The target is a phage virion morphogenesis family protein, or possibly one domain of it.

Target sequence: MDINGLVNKITNDVAVELNEEYKRNFERKAFFDQAWPVSKFKNAKGSAMMRTGALRRSIKYNVVTGMITWSSSLPYAKINNEGGEITVTVQMQKFFWAMYYKAAGAITTKKDGSASKSKKNERLTGEAGQWKALALKKVGSKIKITKRQFIGNHPQVTVIVKKHADNHLHIIDSYIKNHLRR

Starting nanobody, numbered sequentially along its chain: QVQLVESGGGLVQAGGSLRLSCAASGSSFIVIIMGWYRQAPGKERELVAAIAYGGRTKYADSVKGRFTISRDNAKNTVYLQMNSLKPEDTAVYYCNFGLYAVGPSGLFGLSYWGKGTPVTVSS

Every structure and binding effect described here is a computational prediction, not a measurement.

The first mutant carries R56→Q in the binder's CDR2, and the modelled interaction gets weaker. In the starting design, which serves as the baseline, R56 lies against the target's D166 and hydrogen-bonds to H170. Glutamine is shorter and uncharged, so it may serve this acidic stretch of helix less well, but the mutant cannot be placed reliably enough to tell. The mutation is dropped.

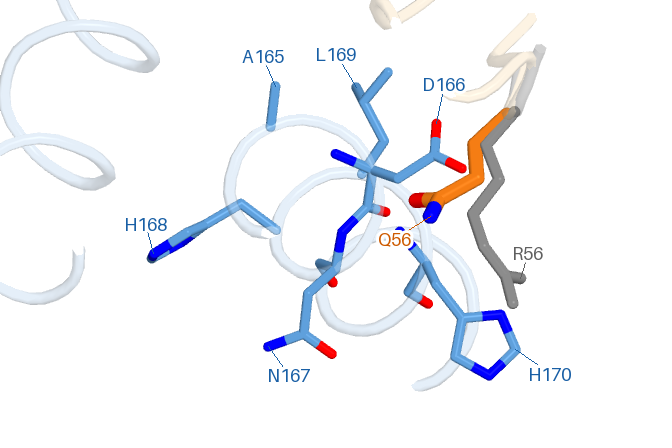
R56→Q, overlaid on the baseline's pose near target D166, L169 and H170, with the old side chain gray, the new one orange and target residues blue. In every panel, a dashed line is a polar contact in that particular model; the description keeps to bonds found in a majority of the models.

Pairing I30→S in CDR1 with Y100→S in CDR3 is predicted to be strongly deleterious. Binder I30 rests on target T158, while Y100 spans two helices, touching V7 and V161 and hydrogen-bonding to T11. The mutant has no dependable bound structure. Both serines remove nonpolar bulk, a plausible cause, though neither can be singled out. The baseline stands.

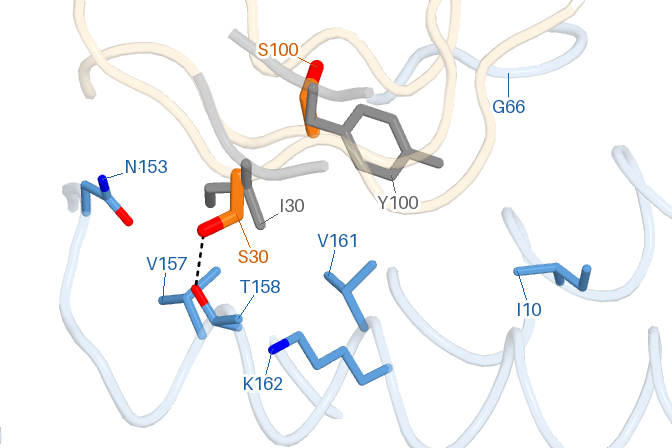
I30→S and Y100→S, with target I10, V157, T158 and V161.

With R56→A and the CDR3 mutation S105→G, predicted affinity is much lower. Alanine cannot reproduce the arginine's hydrogen bond to target H170. Binder S105 bonds to target W70 through the backbone, which glycine could still do, although it may make the loop too flexible. With no trustworthy model of the complex, these remain guesses, and both mutations are discarded.

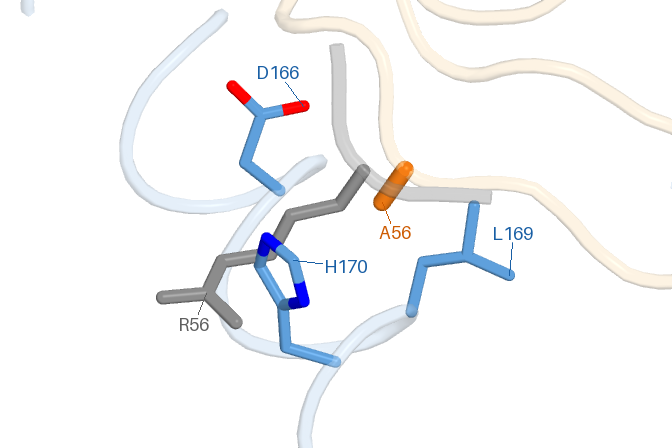
R56→A, with target D166, L169 and H170.

L107→W, in CDR3, is predicted to be neutral. The leucine contacts target L18, I68 and V157, and its backbone hydrogen-bonds to I68. Tryptophan keeps that bond and the V157 contact, but otherwise leans toward W70 and N153. Meanwhile, the binder's framework gives up contacts with target D2 and I3 and gains others at S174 and I176. The larger ring seems to exchange contacts without net benefit, so leucine stays.

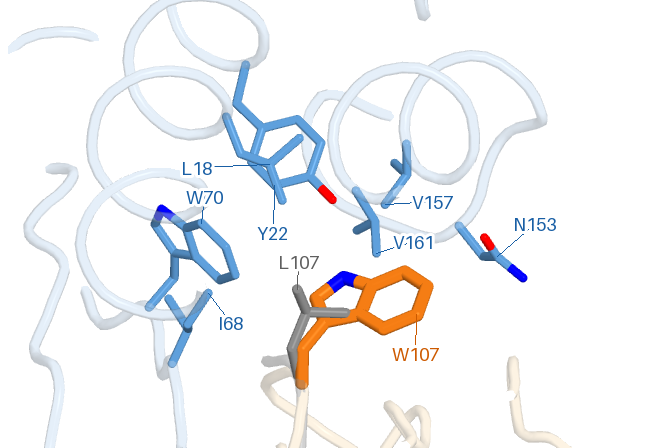
L107→W, with target L18, I68, W70, N153 and V157.

Next come Y53→S in CDR2 and G98→L in CDR3, which together are predicted to improve binding. Serine still touches target K162 but loses the tyrosine's hydrogen bond to it. Where glycine only grazed target I3 and V7, leucine sits firmly against both. Binder I30, I33 and Y100 also pick up target K162, L169 and I10, respectively, while I33 and Y37 lose contacts near the target's N-terminus. Covering the nonpolar face of that first helix is an appealing explanation, though the mutations are not tested separately. Both enter the baseline.

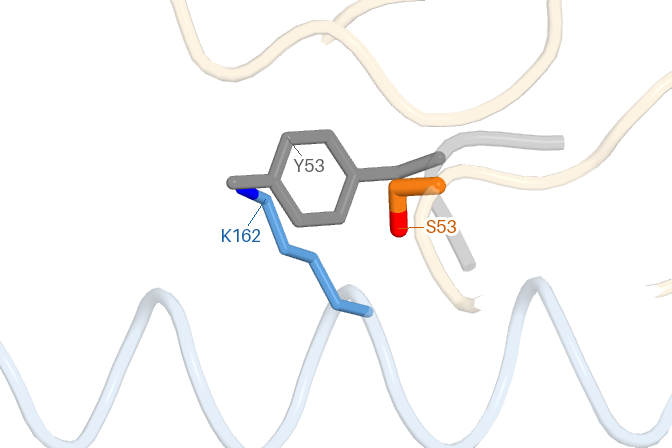
Y53→S, with target K162.

The combination of A52→S in CDR2 and G106→E in CDR3 is favored by the calculation. Alanine lay against target D166 and L169, whereas serine only brushes L169 and I172. Glutamate reaches M67 on a target strand that glycine scarcely touched, presumably using the nonpolar part of its side chain. The binder also repositions, bringing its I30 onto target V157 and V161 and its K58 onto I176. The gain may owe as much to this new seating as to either side chain. This mutant becomes the baseline.

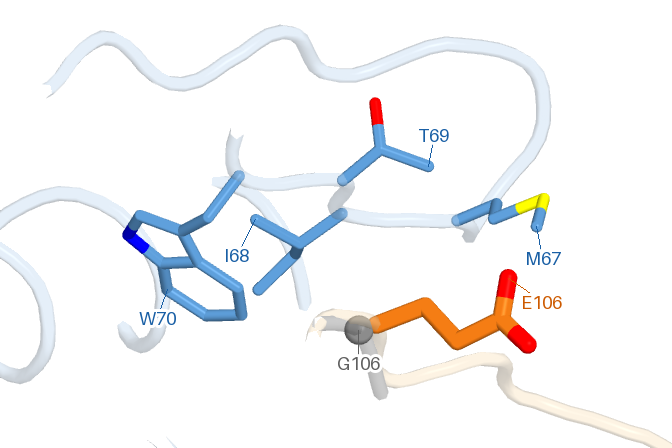
G106→E, with target M67, I68, T69 and W70.

Introducing S53→D and Y100→H makes the modelled interaction far weaker. In the current baseline, binder S53 hydrogen-bonds to target D166, so aspartate would put like charges side by side. Y100 touches target I10 and V161 and hydrogen-bonds to T11 and the backbone of V7, and the shorter, more polar histidine may not span that gap. Either change could be responsible, and the predicted arrangement is too uncertain to decide. Neither is kept.

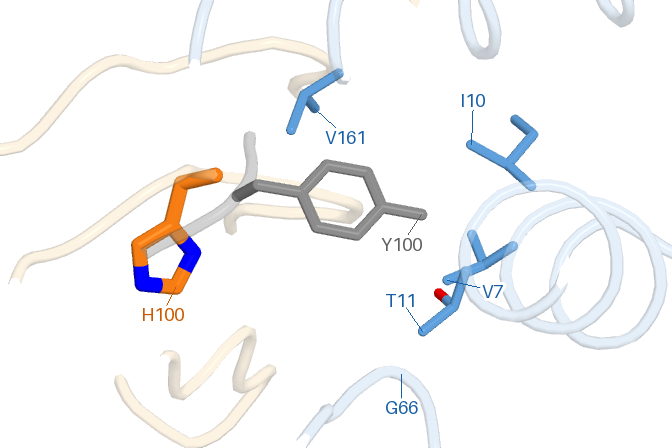
Y100→H, with target V7, I10, T11 and V161.

Predicted affinity is essentially unchanged by S28→R in CDR1. Serine and arginine alike make only glancing contact with target N153, and the loss of a contact between binder K58 and target D173 has no evident cost. Position 28 appears too peripheral for a long, charged side chain to help, so serine remains.

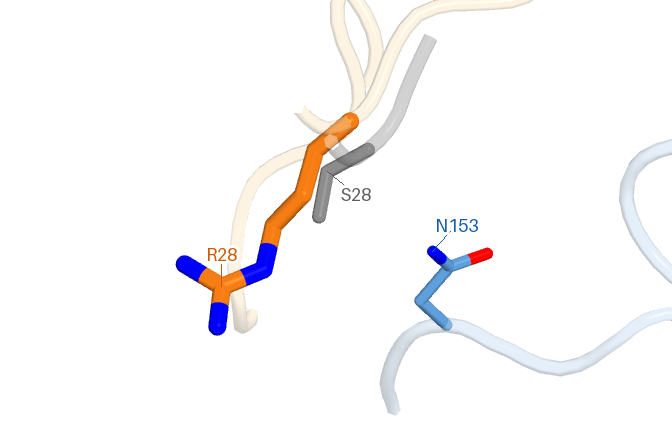
S28→R, with target N153.

Two CDR3 mutations, Y100→S and F108→T, are predicted to impair binding severely. Serine loses the tyrosine's hydrogen bonds and its contact with target I10, and hardly reaches V161. Threonine retains the phenylalanine's contact with target M67 but not with G66. The binder settles differently, gaining contacts through its I32 and S52 but losing others through I30, K58 and E106. Every mutant so far that shrinks Y100 has fared badly, which suggests that its reach matters, although each also carries a second mutation. The baseline is retained.

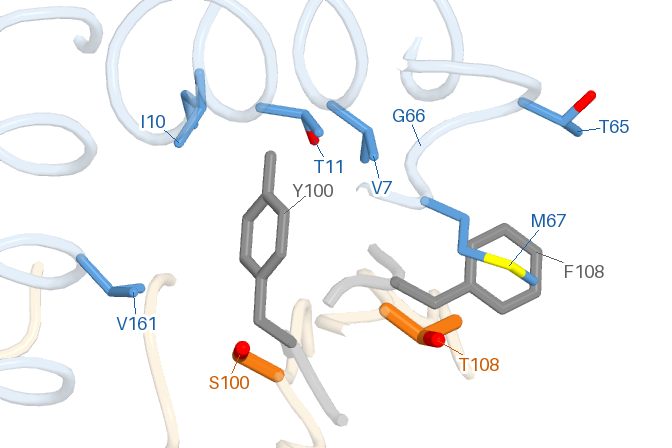
Y100→S and F108→T, with target V7, I10, T11, G66, M67 and V161.

The CDR1 pair S28→D and I32→W is strongly disfavored by the calculation. Binder S28 only skims target N153, but I32 sits against A165 on the face of a helix, where a tryptophan may not fit. No reliable complex emerges to confirm this. The earlier tolerance of arginine at 28 points toward position 32, though aspartate could behave differently. Both mutations are dropped.

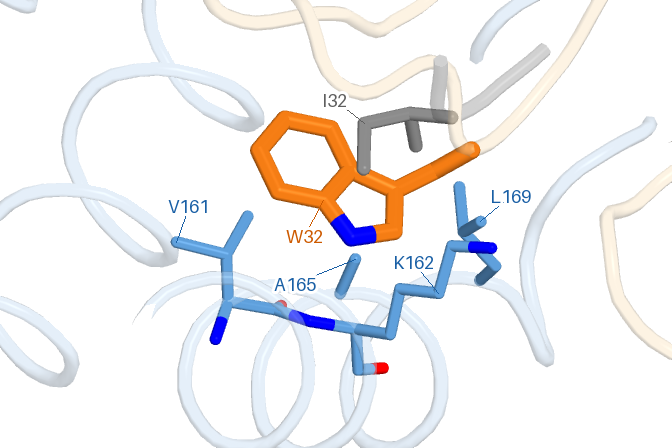
I32→W, overlaid on the baseline's pose near target V161, K162, A165 and L169.

For I32→H on its own, predicted affinity is much lower. The mutant again lacks a well-defined binding mode, but this time a single mutation accounts for it. Taken with the tryptophan result, this suggests that the spot beside target A165 suits a compact aliphatic side chain better than a flat ring with a polar nitrogen. Isoleucine stays.

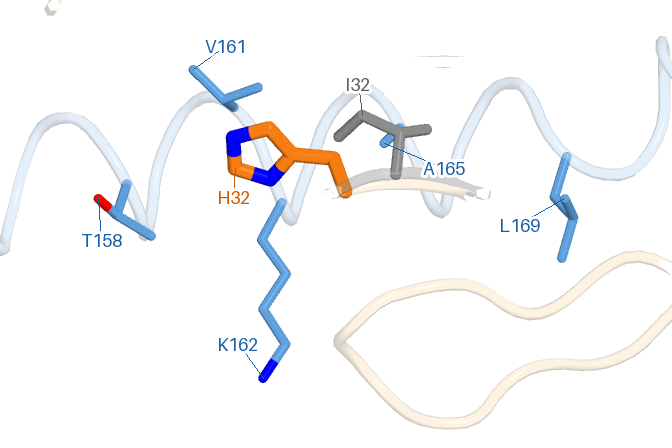
I32→H, with target V161, K162, A165 and L169.

With G109→L in CDR3, the modelled interaction gets stronger. Glycine offered only a backbone hydrogen bond to target G66. Leucine preserves it and adds side-chain contact with V7, I10 and G66, probably burying nonpolar surface that glycine could not cover. The binder moves as well: its I30 leaves target V157, V161 and K162, while I32 gains V161, I33 gains A165 and S52 hydrogen-bonds to D166. As the only mutation, L109 earns the credit, and it joins the baseline.

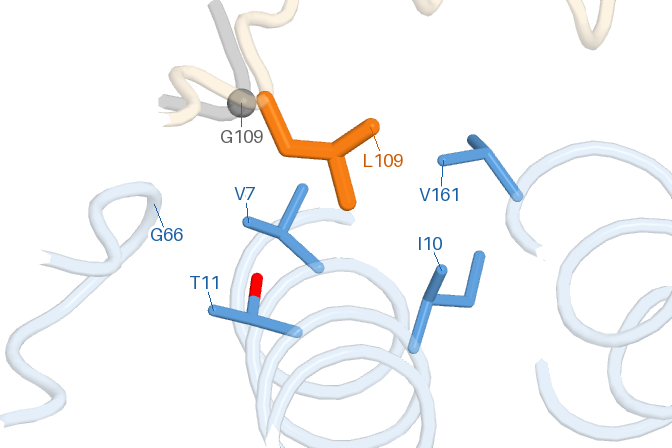
G109→L, with target V7, I10, G66 and V161.

Making Y100→W and S111→Y together in CDR3 is predicted to be deleterious. In the new baseline, Y100 lies against target T158 and V161 and hydrogen-bonds to T158. Tryptophan extends the contact to V157 but forfeits that bond. Tyrosine at 111 keeps the serine's contact with target I3 and adds a hydrogen bond to N4, while binder R56 loses touch with D166. The added bulk may not compensate for what is lost, though the contacts alone do not settle this. The mutant is set aside.

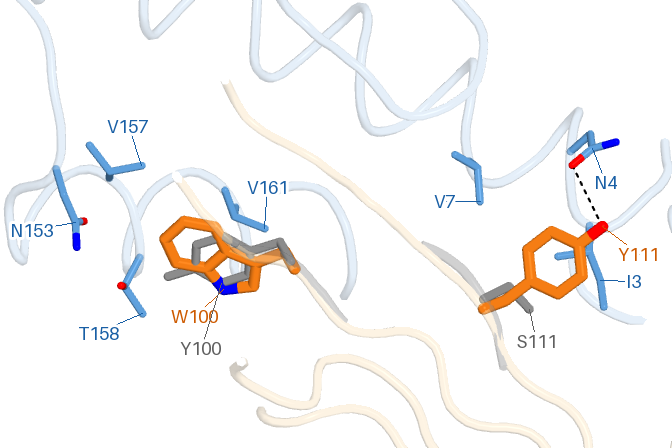
Y100→W and S111→Y, with target I3, N4, V157, T158 and V161.

The calculation shows no real preference for or against R56→P combined with S105→V. Proline touches target D166 as arginine does, and valine keeps the backbone hydrogen bond to W70. By now R56 no longer bonds to target H170, which may explain why it can be replaced here when earlier substitutions were costly. At 105, the backbone seems to do the work, and valine supports it as well as serine. The baseline is unchanged.

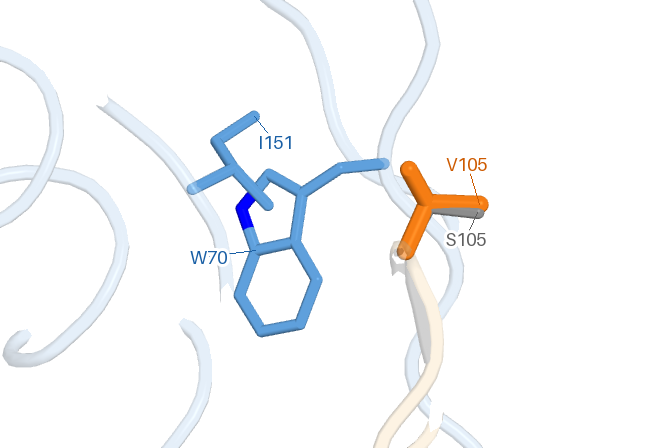
S105→V, with target W70 and I151.

The mutant with I33→N in CDR1 and S52→K in CDR2 has lower predicted affinity. Asparagine keeps the isoleucine's contact with target L169 but loses A165. Lysine might look like a good partner for target D166, yet it lies against L169 instead, and the serine's hydrogen bond to D166 disappears, as does binder R56's contact there. Polar groups facing a leucine and a lost hydrogen bond are both plausible costs. Neither mutation is carried forward.

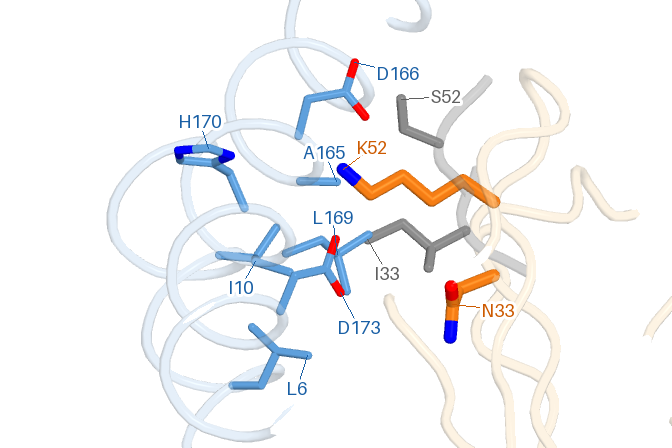
I33→N and S52→K, with target A165, D166 and L169.

I33→V, together with T57→G in CDR2, leaves predicted binding about where it was. Valine holds on to target L169 but not A165, and glycine gives up only the threonine's marginal contact with L169. Binder R56 again loses D166. Since these losses are tolerated, the previous mutant's penalty more likely came from the polarity of N33 or from K52 than from the missing A165 contact. The baseline is kept.

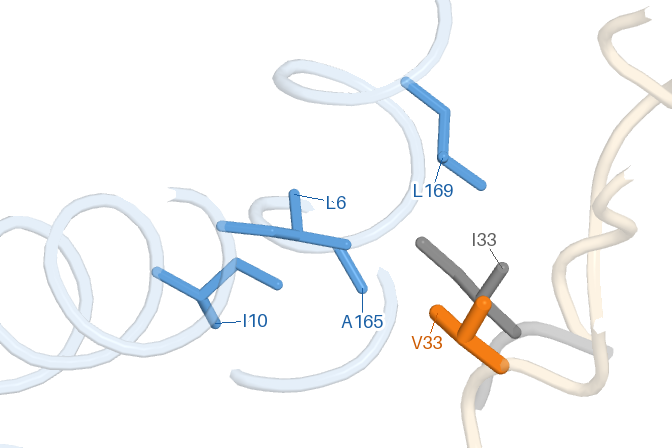
I33→V, with target L6, I10, A165 and L169.

The best design overall carries A52→S, Y53→S, G98→L, G106→E and G109→L. Its predicted binding is far stronger than that of the starting nanobody, and its interface is modelled with confidence.

Final sequence: QVQLVESGGGLVQAGGSLRLSCAASGSSFIVIIMGWYRQAPGKERELVAAISSGGRTKYADSVKGRFTISRDNAKNTVYLQMNSLKPEDTAVYYCNFLLYAVGPSELFLLSYWGKGTPVTVSS

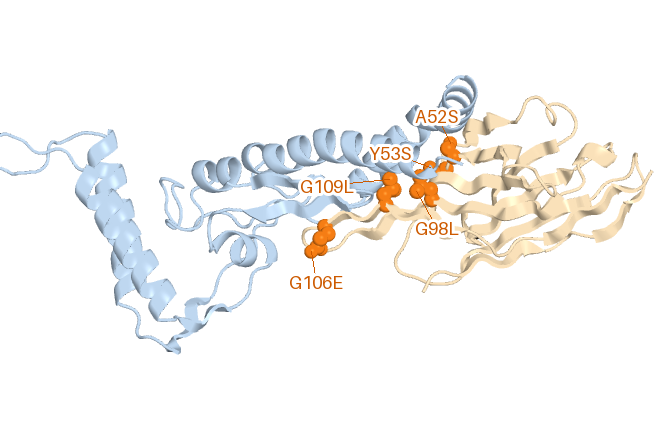
The final complex, with the target pale blue, the binder pale orange and side chains that differ from the start shown as orange spheres.

Against this target, the predictions favor a CDR3 whose backbone hydrogen-bonds to target G66, I68 and W70 through binder positions 109, 107 and 105, with F108 resting on target M67. They also favor nonpolar cover for the neighboring helices. Leucine at 109, against target V7 and I10, is the best-supported gain. L98 and E106 each arrived with a partner mutation and are not among the final design's main contacts, so their individual worth is uncertain.

Along the target helix running from T158 to D173, the calculation prefers tyrosine at binder position 100, which combines bulk with hydrogen bonding, and compact aliphatic residues at 32 and 33, facing target V161, A165 and L169. Small polar side chains appear to suit 52 and 53, beside target D166 and K162.

The clearest thing to avoid is histidine at 32. Mutants that replace Y100, or that introduce W32, N33, K52 or D53, are also disfavored, though always as part of a pair. Extra bulk at 28 or 107 brings no predicted gain, and R56 is best left alone while it bonds to target H170.